Designing an antibody against ribosomal protein uL22

An acidic surface is awkward to bind, because its carboxylates are well solvated and a binder has to repay them for any water it displaces. This site on the bacterial large ribosomal subunit protein uL22 posed that problem, with aspartates and glutamates spread over helices and loops among a few hydrophobic side chains. All structures and binding effects here were computed, not measured in a laboratory.

Target sequence: MQAAAKLRFARISAQKGRLVADQIRGLPVEQALNILSFSNKKGADLMKKLLDSAIANAENNEGADIDELKVASVMVDEGPTMKRIRARAKGRAARILKRTSHFTVIVSDK

Starting antibody Fv: VH: QVQLVQSGAEVKKPGASVKVSCKASGYLFDYYPIHWVRQAPGQRPEWMGWIKPKNGETKYSQKFQDRVNLTRDTSASTVFMELINLRFEDTAIYYCIRGKSFNPWGQGTLVTVSS VL: EIVLTQSPLSLPVTLGQPASISCRSSQDLENKNGYTLLNWFQQRPGQSPRRLIYKASKRDSGVPDRFSGSGSGTDFTLRISRVEAEDIGVYYCMQNYEDPATFGQGTRLEIK

Folding the sequences together gives this model.
């Protein structure tokens, strides 16, 4: 069986998100949760919440046992880039790009 | 190593109550429900209920719902089973058990109800 | 409630010989994902139960390969290919298909 969770418009670049995704792809969910819990990266907190949601979906909807679950897939897609204006010294302004991304986590017992 | 360690054996009189503790270690406590099962001498195990440590949600067997209360202390990774208004037929070994597929079991707590 | 019926209830065996224990369920134990939610436990004298088999046929880690589970639907079998002295105890089938979880009556395995 499989269960998924998605997070759209995460305030993190897809590049940074993929670094976190690569750390947990294919691992048993307990091991993945431990890695994410000890990481100081912003993407790890977001991914942990998402993985928690996928696990809950597997338990509630499919009756899965967490002992048998692993991170079958983690996908990180580029989302919209938001433009922000930030004031600089003496009335100058700078354009700052705020990237977003979309995360998908799939857990499976197969 | 995953462990469930239960409190020690108890002797109680009819009408009293008992509270058995179950301390979990070696796994993610919040992610697994804890089931409680009892086994009277020479009998098959009998399911009493479960508790979800994350939110405290419980479900009880119809047989025990008026007499059993399951609680947890998440800071101590511990669950508790309280059974009130004890009867002679409540004499049994009580087990806490991790997860839907019942693995592992605690070592058991003998509760003897004797006058 | 789902009723599980084991046979035999007492099983004397000779060391080194095979043993088979049957469990019949009052209803089909296959869930919507195709998993059959029937388990086998071993309870040695004076000990808590130990899981041997889950999902009808999957052996738990650390369980010797002389133990095997089979069956589907409502009829299930636990086999021990060569009984050893350490196998003495009571064996239970259990369903986790629905609450309340229920157990068979148990099969007491003894050496002749």
């Amino acid at each position: 069986m499989q269960a998924a969770a998605k997070l759209r418009f995460a305030r993190i670049s897809a590049q940074k998100g993929r670094l976190v995704a690569d750390q947990i792809r294919g691992l048993p969910v307990e091991q993945a949760l431990n890695i994410l819990s000890f990481s100081n990266k912003k993407g790890a907190d977001l991914m942990k919440k998402l993985l928690d949601s996928a696990i809950a979906n597997a338990e509630n909807n499919e009756g899965a046992d967490i002992d048998e679950l692993k991170v079958a897939s983690v996908m990180v897609d580029e989302g919209p880039t938001m433009k922000r204006i930030r004031a600089r010294a003496k009335g100058r302004a700078a354009r700052i790009l705020k990237r977003t991304s979309h995360f998908t986590v799939i857990v499976s017992d197969k | 190593q995953v462990q469930l360690v239960q409190s020690g054996a108890e002797v109680k009189k009819p009408g009293a109550s008992v509270k058995v503790s179950c301390k979990a270690s070696g796994y993610l406590f919040d992610y697994y429900p804890i089931h409680w099962v009892r086994q009277a001498p020479g009998q098959r195990p009998e399911w009493m209920g479960w508790i979800k440590p994350k939110n405290g949600e419980t479900k009880y067997s119809q047989k025990f719902q008026d007499r059993v209360n399951l609680t947890r202390d998440t800071s101590a990774s511990t669950v508790f089973m309280e059974l009130i208004n004890l009867r002679f037929e409540d004499t049994a070994i009580y087990y806490c058990i991790r997860g839907k597929s019942f693995n592992p079991w605690g070592q058991g707590t003998l509760v003897t109800v004797s006058s | 409630e789902i009723v599980l019926t084991q046979s035999p209830l007492s099983l004397p065996v000779t060391l080194g010989q095979p043993a088979s224990i049957s469990c019949r369920s009052s209803q089909d134990l296959e869930n919507k994902n195709g998993y059959t939610l029937l388990n086998w436990f071993q309870q040695r004298p004076g000990q808590s139960p130990r899981r041997l088999i889950y999902k009808a046929s999957k052996r738990d880690s650390g369980v010797p390969d002389r133990f095997s589970g089979s069956g589907s639907g409502t009829d299930f079998t636990l086999r021990i290919s060569r009984v050893e002295a350490e196998d003495i105890g009571v064996y239970y089938c259990m369903q986790n298909y629905e609450d309340p979880a229920t157990f068979g009556q148990g099969t007491r395995l003894e050496i002749k």

Numbering is sequential along each chain. Antibody residues are marked heavy or light, and all others belong to the target. Each variant was compared with the baseline, the best design up to that point.

Light L37F, in CDR-L1, left computed binding about level. The leucine had no steady contact with the target, whereas the ring lay against target G63. Nearby, light N31 gained a backbone hydrogen bond to target E62 while light K32 stopped packing on it, so gains and losses may have cancelled. The change was not kept.

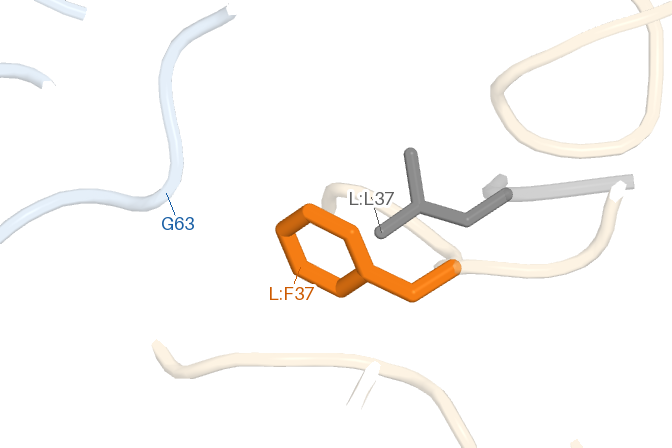
Light L37F beside target G63, with the old side chain gray, the new one orange and the target blue. Here and below, any dashes link polar atoms that lie close in one sampled model; the description keeps to bonds found in a majority of the models.

Heavy Y27E, L28F and R98Y together were predicted to weaken binding greatly. In the baseline, heavy Y27 grazed target E30, heavy L28 packed on E30 and L33, and heavy R98 formed a salt bridge with D67. The variant could not be placed reliably on the target, so its contacts were unknown and no single change could be blamed.

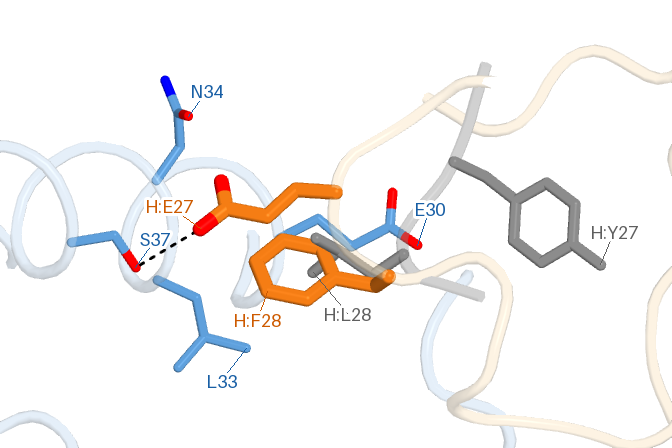
Heavy L28F and Y27E with target E30, L33, N34 and S37.

With heavy Y31F, in CDR-H1, computed binding went down. Phenylalanine still packed on target L33, I55 and I66, but lost the tyrosine's packing and hydrogen bond with D52. Since the two side chains differ only by a hydroxyl, that group probably mattered, letting one residue serve both a hydrophobic patch and the acid beside it.

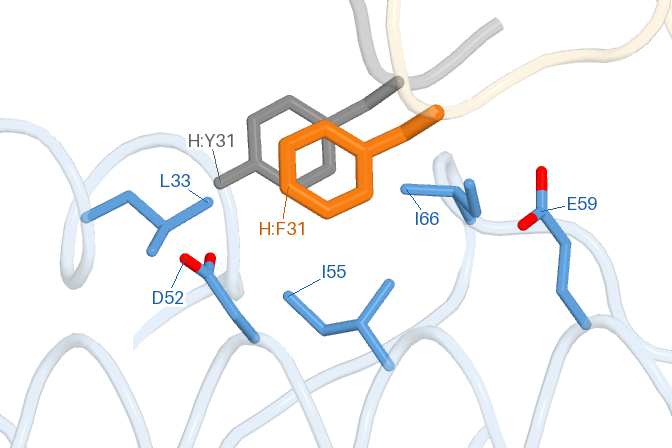
Heavy Y31F among target L33, D52, I55, E59 and I66.

Next door, heavy Y32K scored below the baseline. The tyrosine had packed on target I66 and D67 and hydrogen-bonded to D67. Lysine still touched I66 and formed salt bridges with E30 and D67, which looks ideal on paper. Perhaps those bridges did not repay the cost of desolvating and ordering a flexible, charged side chain.

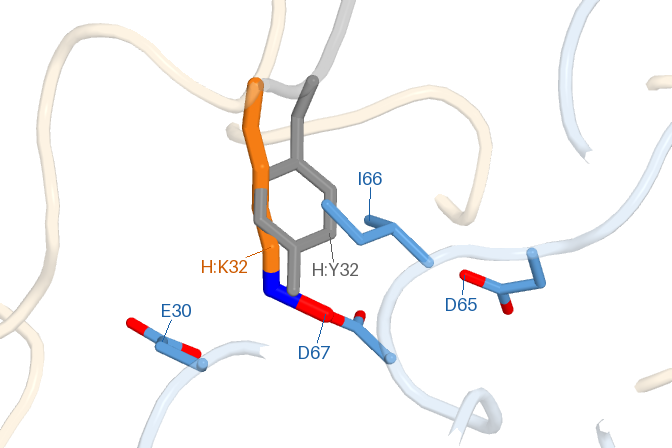
Heavy Y32K with target E30, D65, I66 and D67.

Heavy Y32H was predicted to strengthen binding. Histidine gave up the tyrosine's contacts with target D67, stayed against I66 and hydrogen-bonded to E30, while heavy K100 began packing on G63. A compact polar ring may have suited this space better than either tyrosine or lysine. This variant became the baseline.

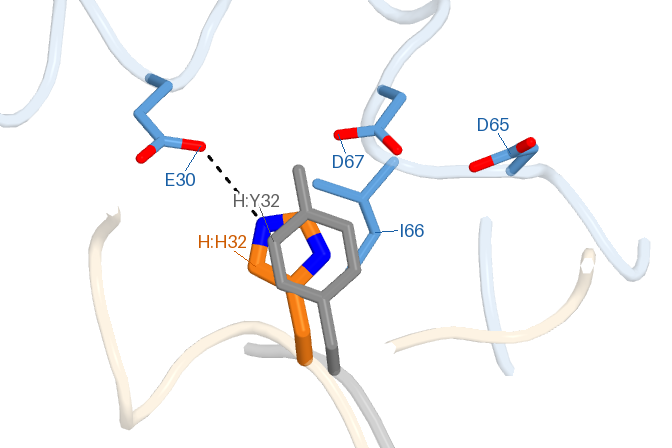
Heavy Y32H with target E30, D65, I66 and D67.

Combining the reversal heavy H32Y with heavy K100T made predicted binding weaker. The restored tyrosine hydrogen-bonded to both target E30 and D67, so reaching E30 was not unique to histidine. Threonine lost the lysine's packing on G63 and only brushed D65. The result agreed with the earlier preference for histidine, though either change could have contributed.

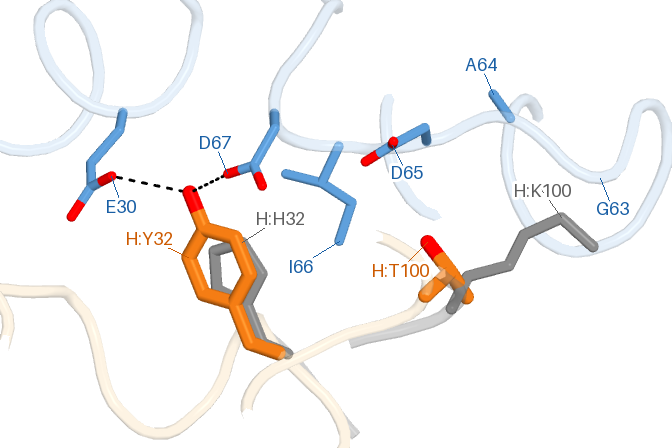
Heavy H32Y and K100T with target E30 and G63 through D67.

Heavy R98Y alone, in CDR-H3, sent computed binding down sharply. Tyrosine cannot reproduce the arginine's salt bridge with target D67, and again no trustworthy binding pose emerged. The ion pair was probably an anchor, and this change could by itself account for the earlier triple variant's decline.

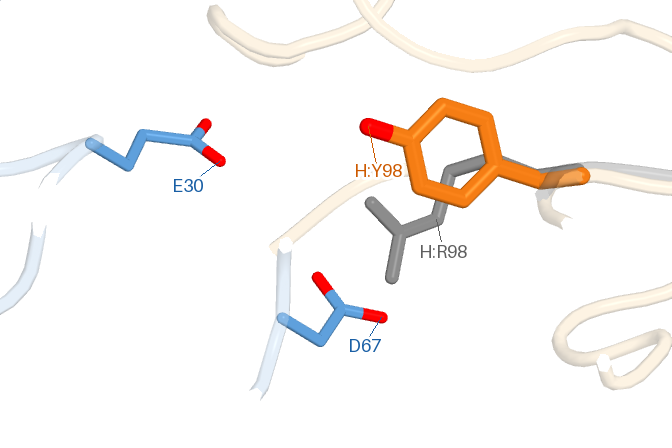
Heavy R98Y near target E30 and D67, with the variant overlaid on the earlier design's pose.

Light N33Y with light K55H scored far below the baseline. The tyrosine kept the asparagine's packing on target M1 but traded hydrogen bonds to E62 for contacts with N61. Histidine, shorter than lysine and mostly neutral, lost the salt bridge to E68. Heavy S101 also lost its hydrogen bond to D65. Several acids thus lost partners at once, a plausible cause of the drop.

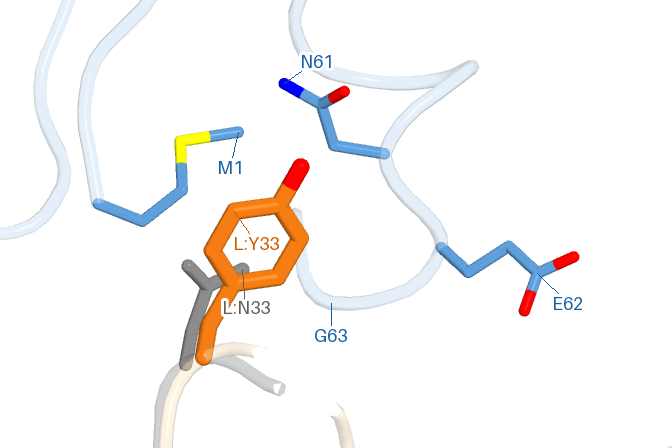
Light N33Y with target M1, N61, E62 and G63.

Heavy K100T with light E30V scored about the same as the baseline. Threonine again lost the packing on target G63, this time grazing A64, and light N33 lost a hydrogen bond to E62. Neither residue at light 30 made steady contact. Neither change was kept, but the tolerance of threonine suggested that heavy H32Y had caused the decline in the earlier pair.

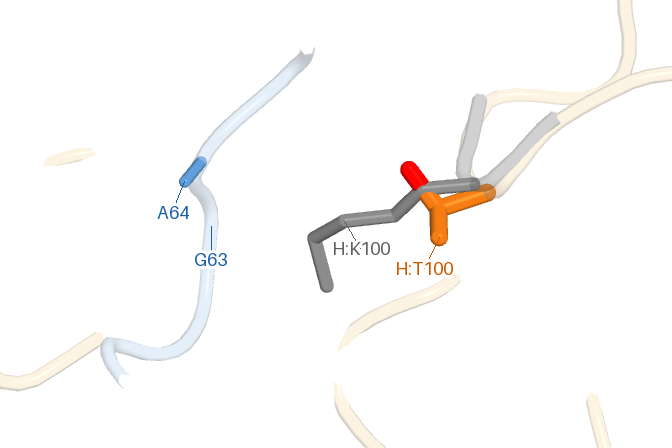
Heavy K100T beside target G63 and A64.

Heavy L28M with heavy Y31F was predicted to diminish binding. Methionine reproduced the leucine's packing on target E30 and L33 and its backbone hydrogen bond to E30. Phenylalanine once more lost the hydrogen bond to D52, making it the likelier cause given its earlier result alone.

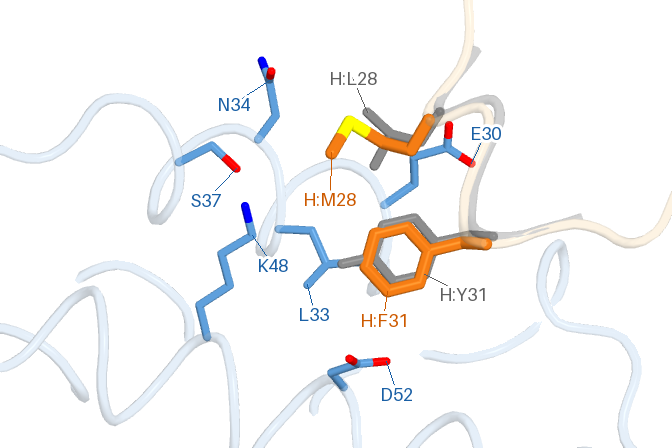
Heavy L28M and Y31F with target E30, L33, N34, S37, K48 and D52.

With heavy P33I and light D60S, computed binding went up. The proline had only skimmed target E59, and neither new residue touched the target steadily, so direct contacts did not explain the gain. Elsewhere, heavy Y31 packed on I66, heavy K100 packed on D65, and light K58 formed a salt bridge with E68. Replacing proline may have relaxed CDR-H1, and removing an aspartate may have eased repulsion from the acidic target. Both changes entered the baseline.

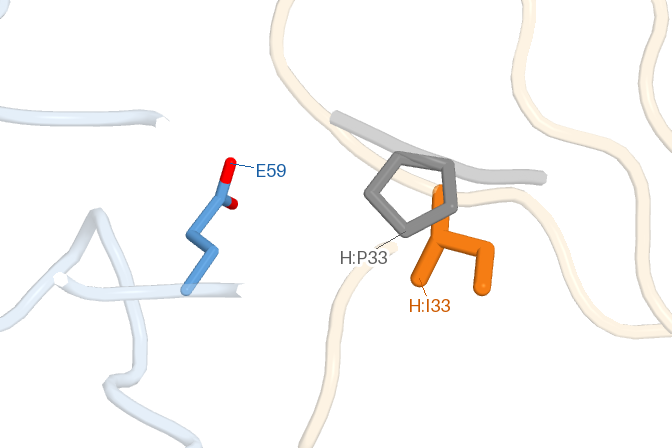
Heavy P33I near target E59.

Predicted binding was much weaker with heavy L28Q, Y31R and S101L. Glutamine kept the backbone bond to target E30 but packed only on L33. Arginine formed a salt bridge with D52 yet lost the tyrosine's packing, including on L33 and I66. Leucine put a nonpolar group against D65, where serine had offered a hydrogen bond. The antibody shifted on the target, and the new ion pair apparently could not offset the combined losses.

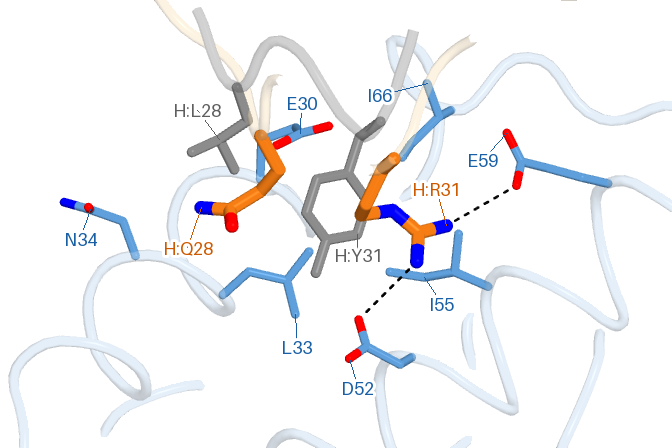
Heavy Y31R and L28Q with target E30, L33, N34, D52, I55 and I66.

Heavy L28Y with light K55W also scored far below the baseline. Tyrosine kept the leucine's contact with target L33 but lost those with E30. Tryptophan exchanged the E68 salt bridge for packing on M1 and E62 through A64, plus a backbone hydrogen bond to E62. The binding pose moved, and heavy H32 lost its bond to E30. The added bulk may have displaced the antibody from its polar partners.

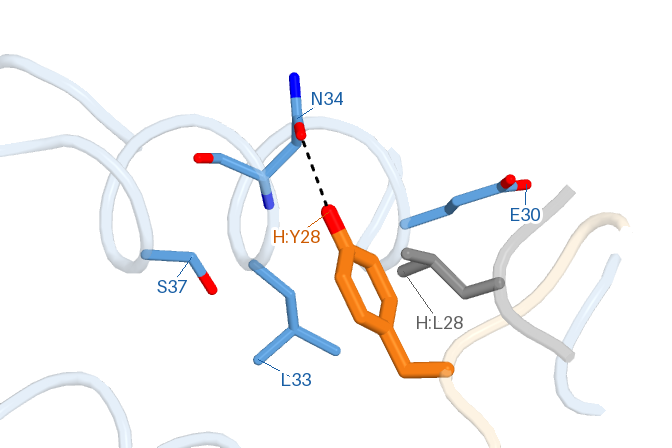
Heavy L28Y with target E30, L33, N34 and S37.

Heavy Y27W, light N31Q and light Y35R were predicted to diminish binding severely. The tryptophan and glutamine made only glancing contacts. Light Y35 had packed on and hydrogen-bonded to target D109; arginine instead formed a salt bridge there and bonded to the backbone of E62 and G63. Meanwhile light K32 lost its backbone bond to N61 and its packing on E62. Disturbing CDR-L1 may have cost more than the new bonds returned.

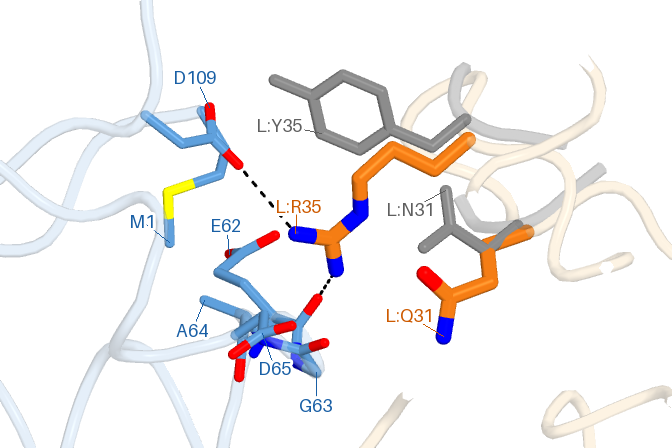
Light Y35R and N31Q with target M1, E62 through D65, and D109.

Heavy K54G, light L37Y and light N96Y together were predicted to boost binding. Light Y37 hydrogen-bonded to the backbone of target G63, which neither leucine nor the earlier phenylalanine side chain could do. Glycine removed a marginal contact with D52, and light 96 had no steady contact before or after. Heavy Y31 also gained a hydrogen bond to K48. The new hydroxyl at light 37 was an attractive explanation, but was never tested alone. All three changes were carried forward.

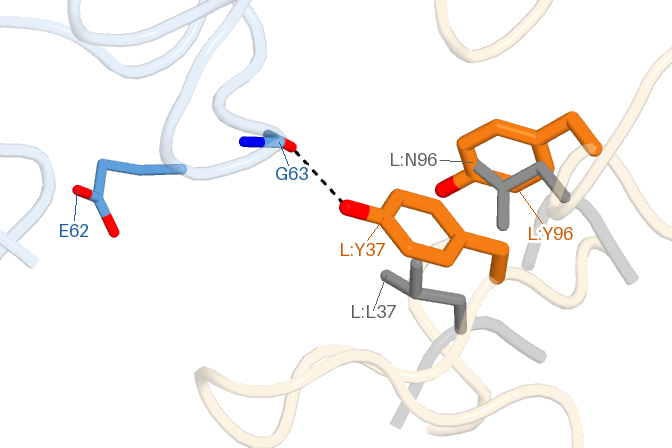
Light L37Y and N96Y with target E62 and G63.

After heavy R98S and light K58S, computed binding went down steeply. The serines made no steady contact, erasing the salt bridges to target D67 and E68, respectively. Heavy H32 picked up a hydrogen bond to D67 but stopped packing on E30 and I66. With heavy R98Y in mind, losing the arginine was probably a major cause, though the lysine's share was unknown.

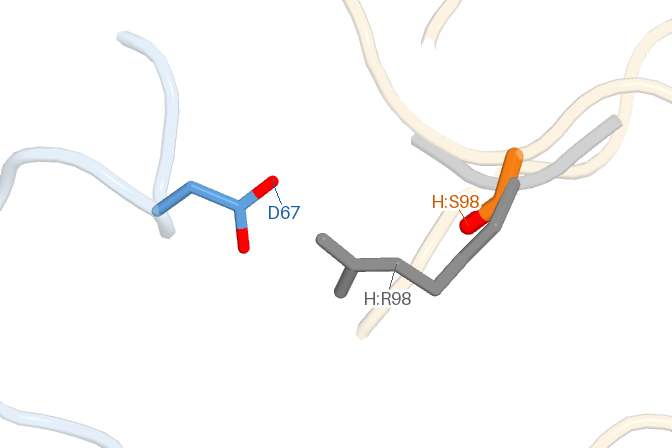
Heavy R98S near target D67.

The best design carried heavy Y32H, P33I and K54G with light L37Y, D60S and N96Y. It scored far above the starting antibody and had a confidently predicted interface.

Final design: VH: QVQLVQSGAEVKKPGASVKVSCKASGYLFDYHIIHWVRQAPGQRPEWMGWIKPGNGETKYSQKFQDRVNLTRDTSASTVFMELINLRFEDTAIYYCIRGKSFNPWGQGTLVTVSS VL: EIVLTQSPLSLPVTLGQPASISCRSSQDLENKNGYTYLNWFQQRPGQSPRRLIYKASKRSSGVPDRFSGSGSGTDFTLRISRVEAEDIGVYYCMQYYEDPATFGQGTRLEIK

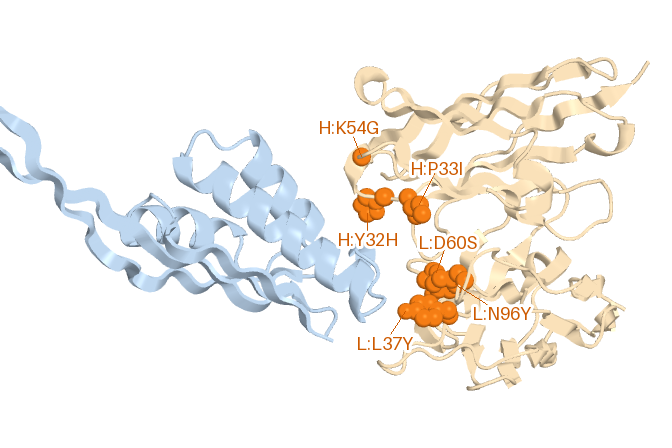
The final complex, with the target pale blue, the antibody pale orange and side chains that differ from the start as orange spheres.

For this target, the predictions favor arginine at heavy 98 facing target D67, tyrosine at heavy 31 spanning L33, I66 and D52, and histidine at heavy 32 between E30 and I66. With less certainty, since the evidence came from combined changes, they favor an aliphatic residue at heavy 28 against L33, a small hydrogen-bond donor at heavy 101 for D65, and lysines at light 55 and 58 for E68. Likewise, the best model placed light K32 and N33 against target E62, light Y35 against D109, and light Y37 against the G63 backbone. The predictions argue against removing established salt bridges or the heavy Y31 hydroxyl, and against bulky rings at heavy 28 or light 55. Nor do they reward positive charge indiscriminately: every variant that replaced a contacting tyrosine with lysine or arginine scored lower, despite forming a new salt bridge.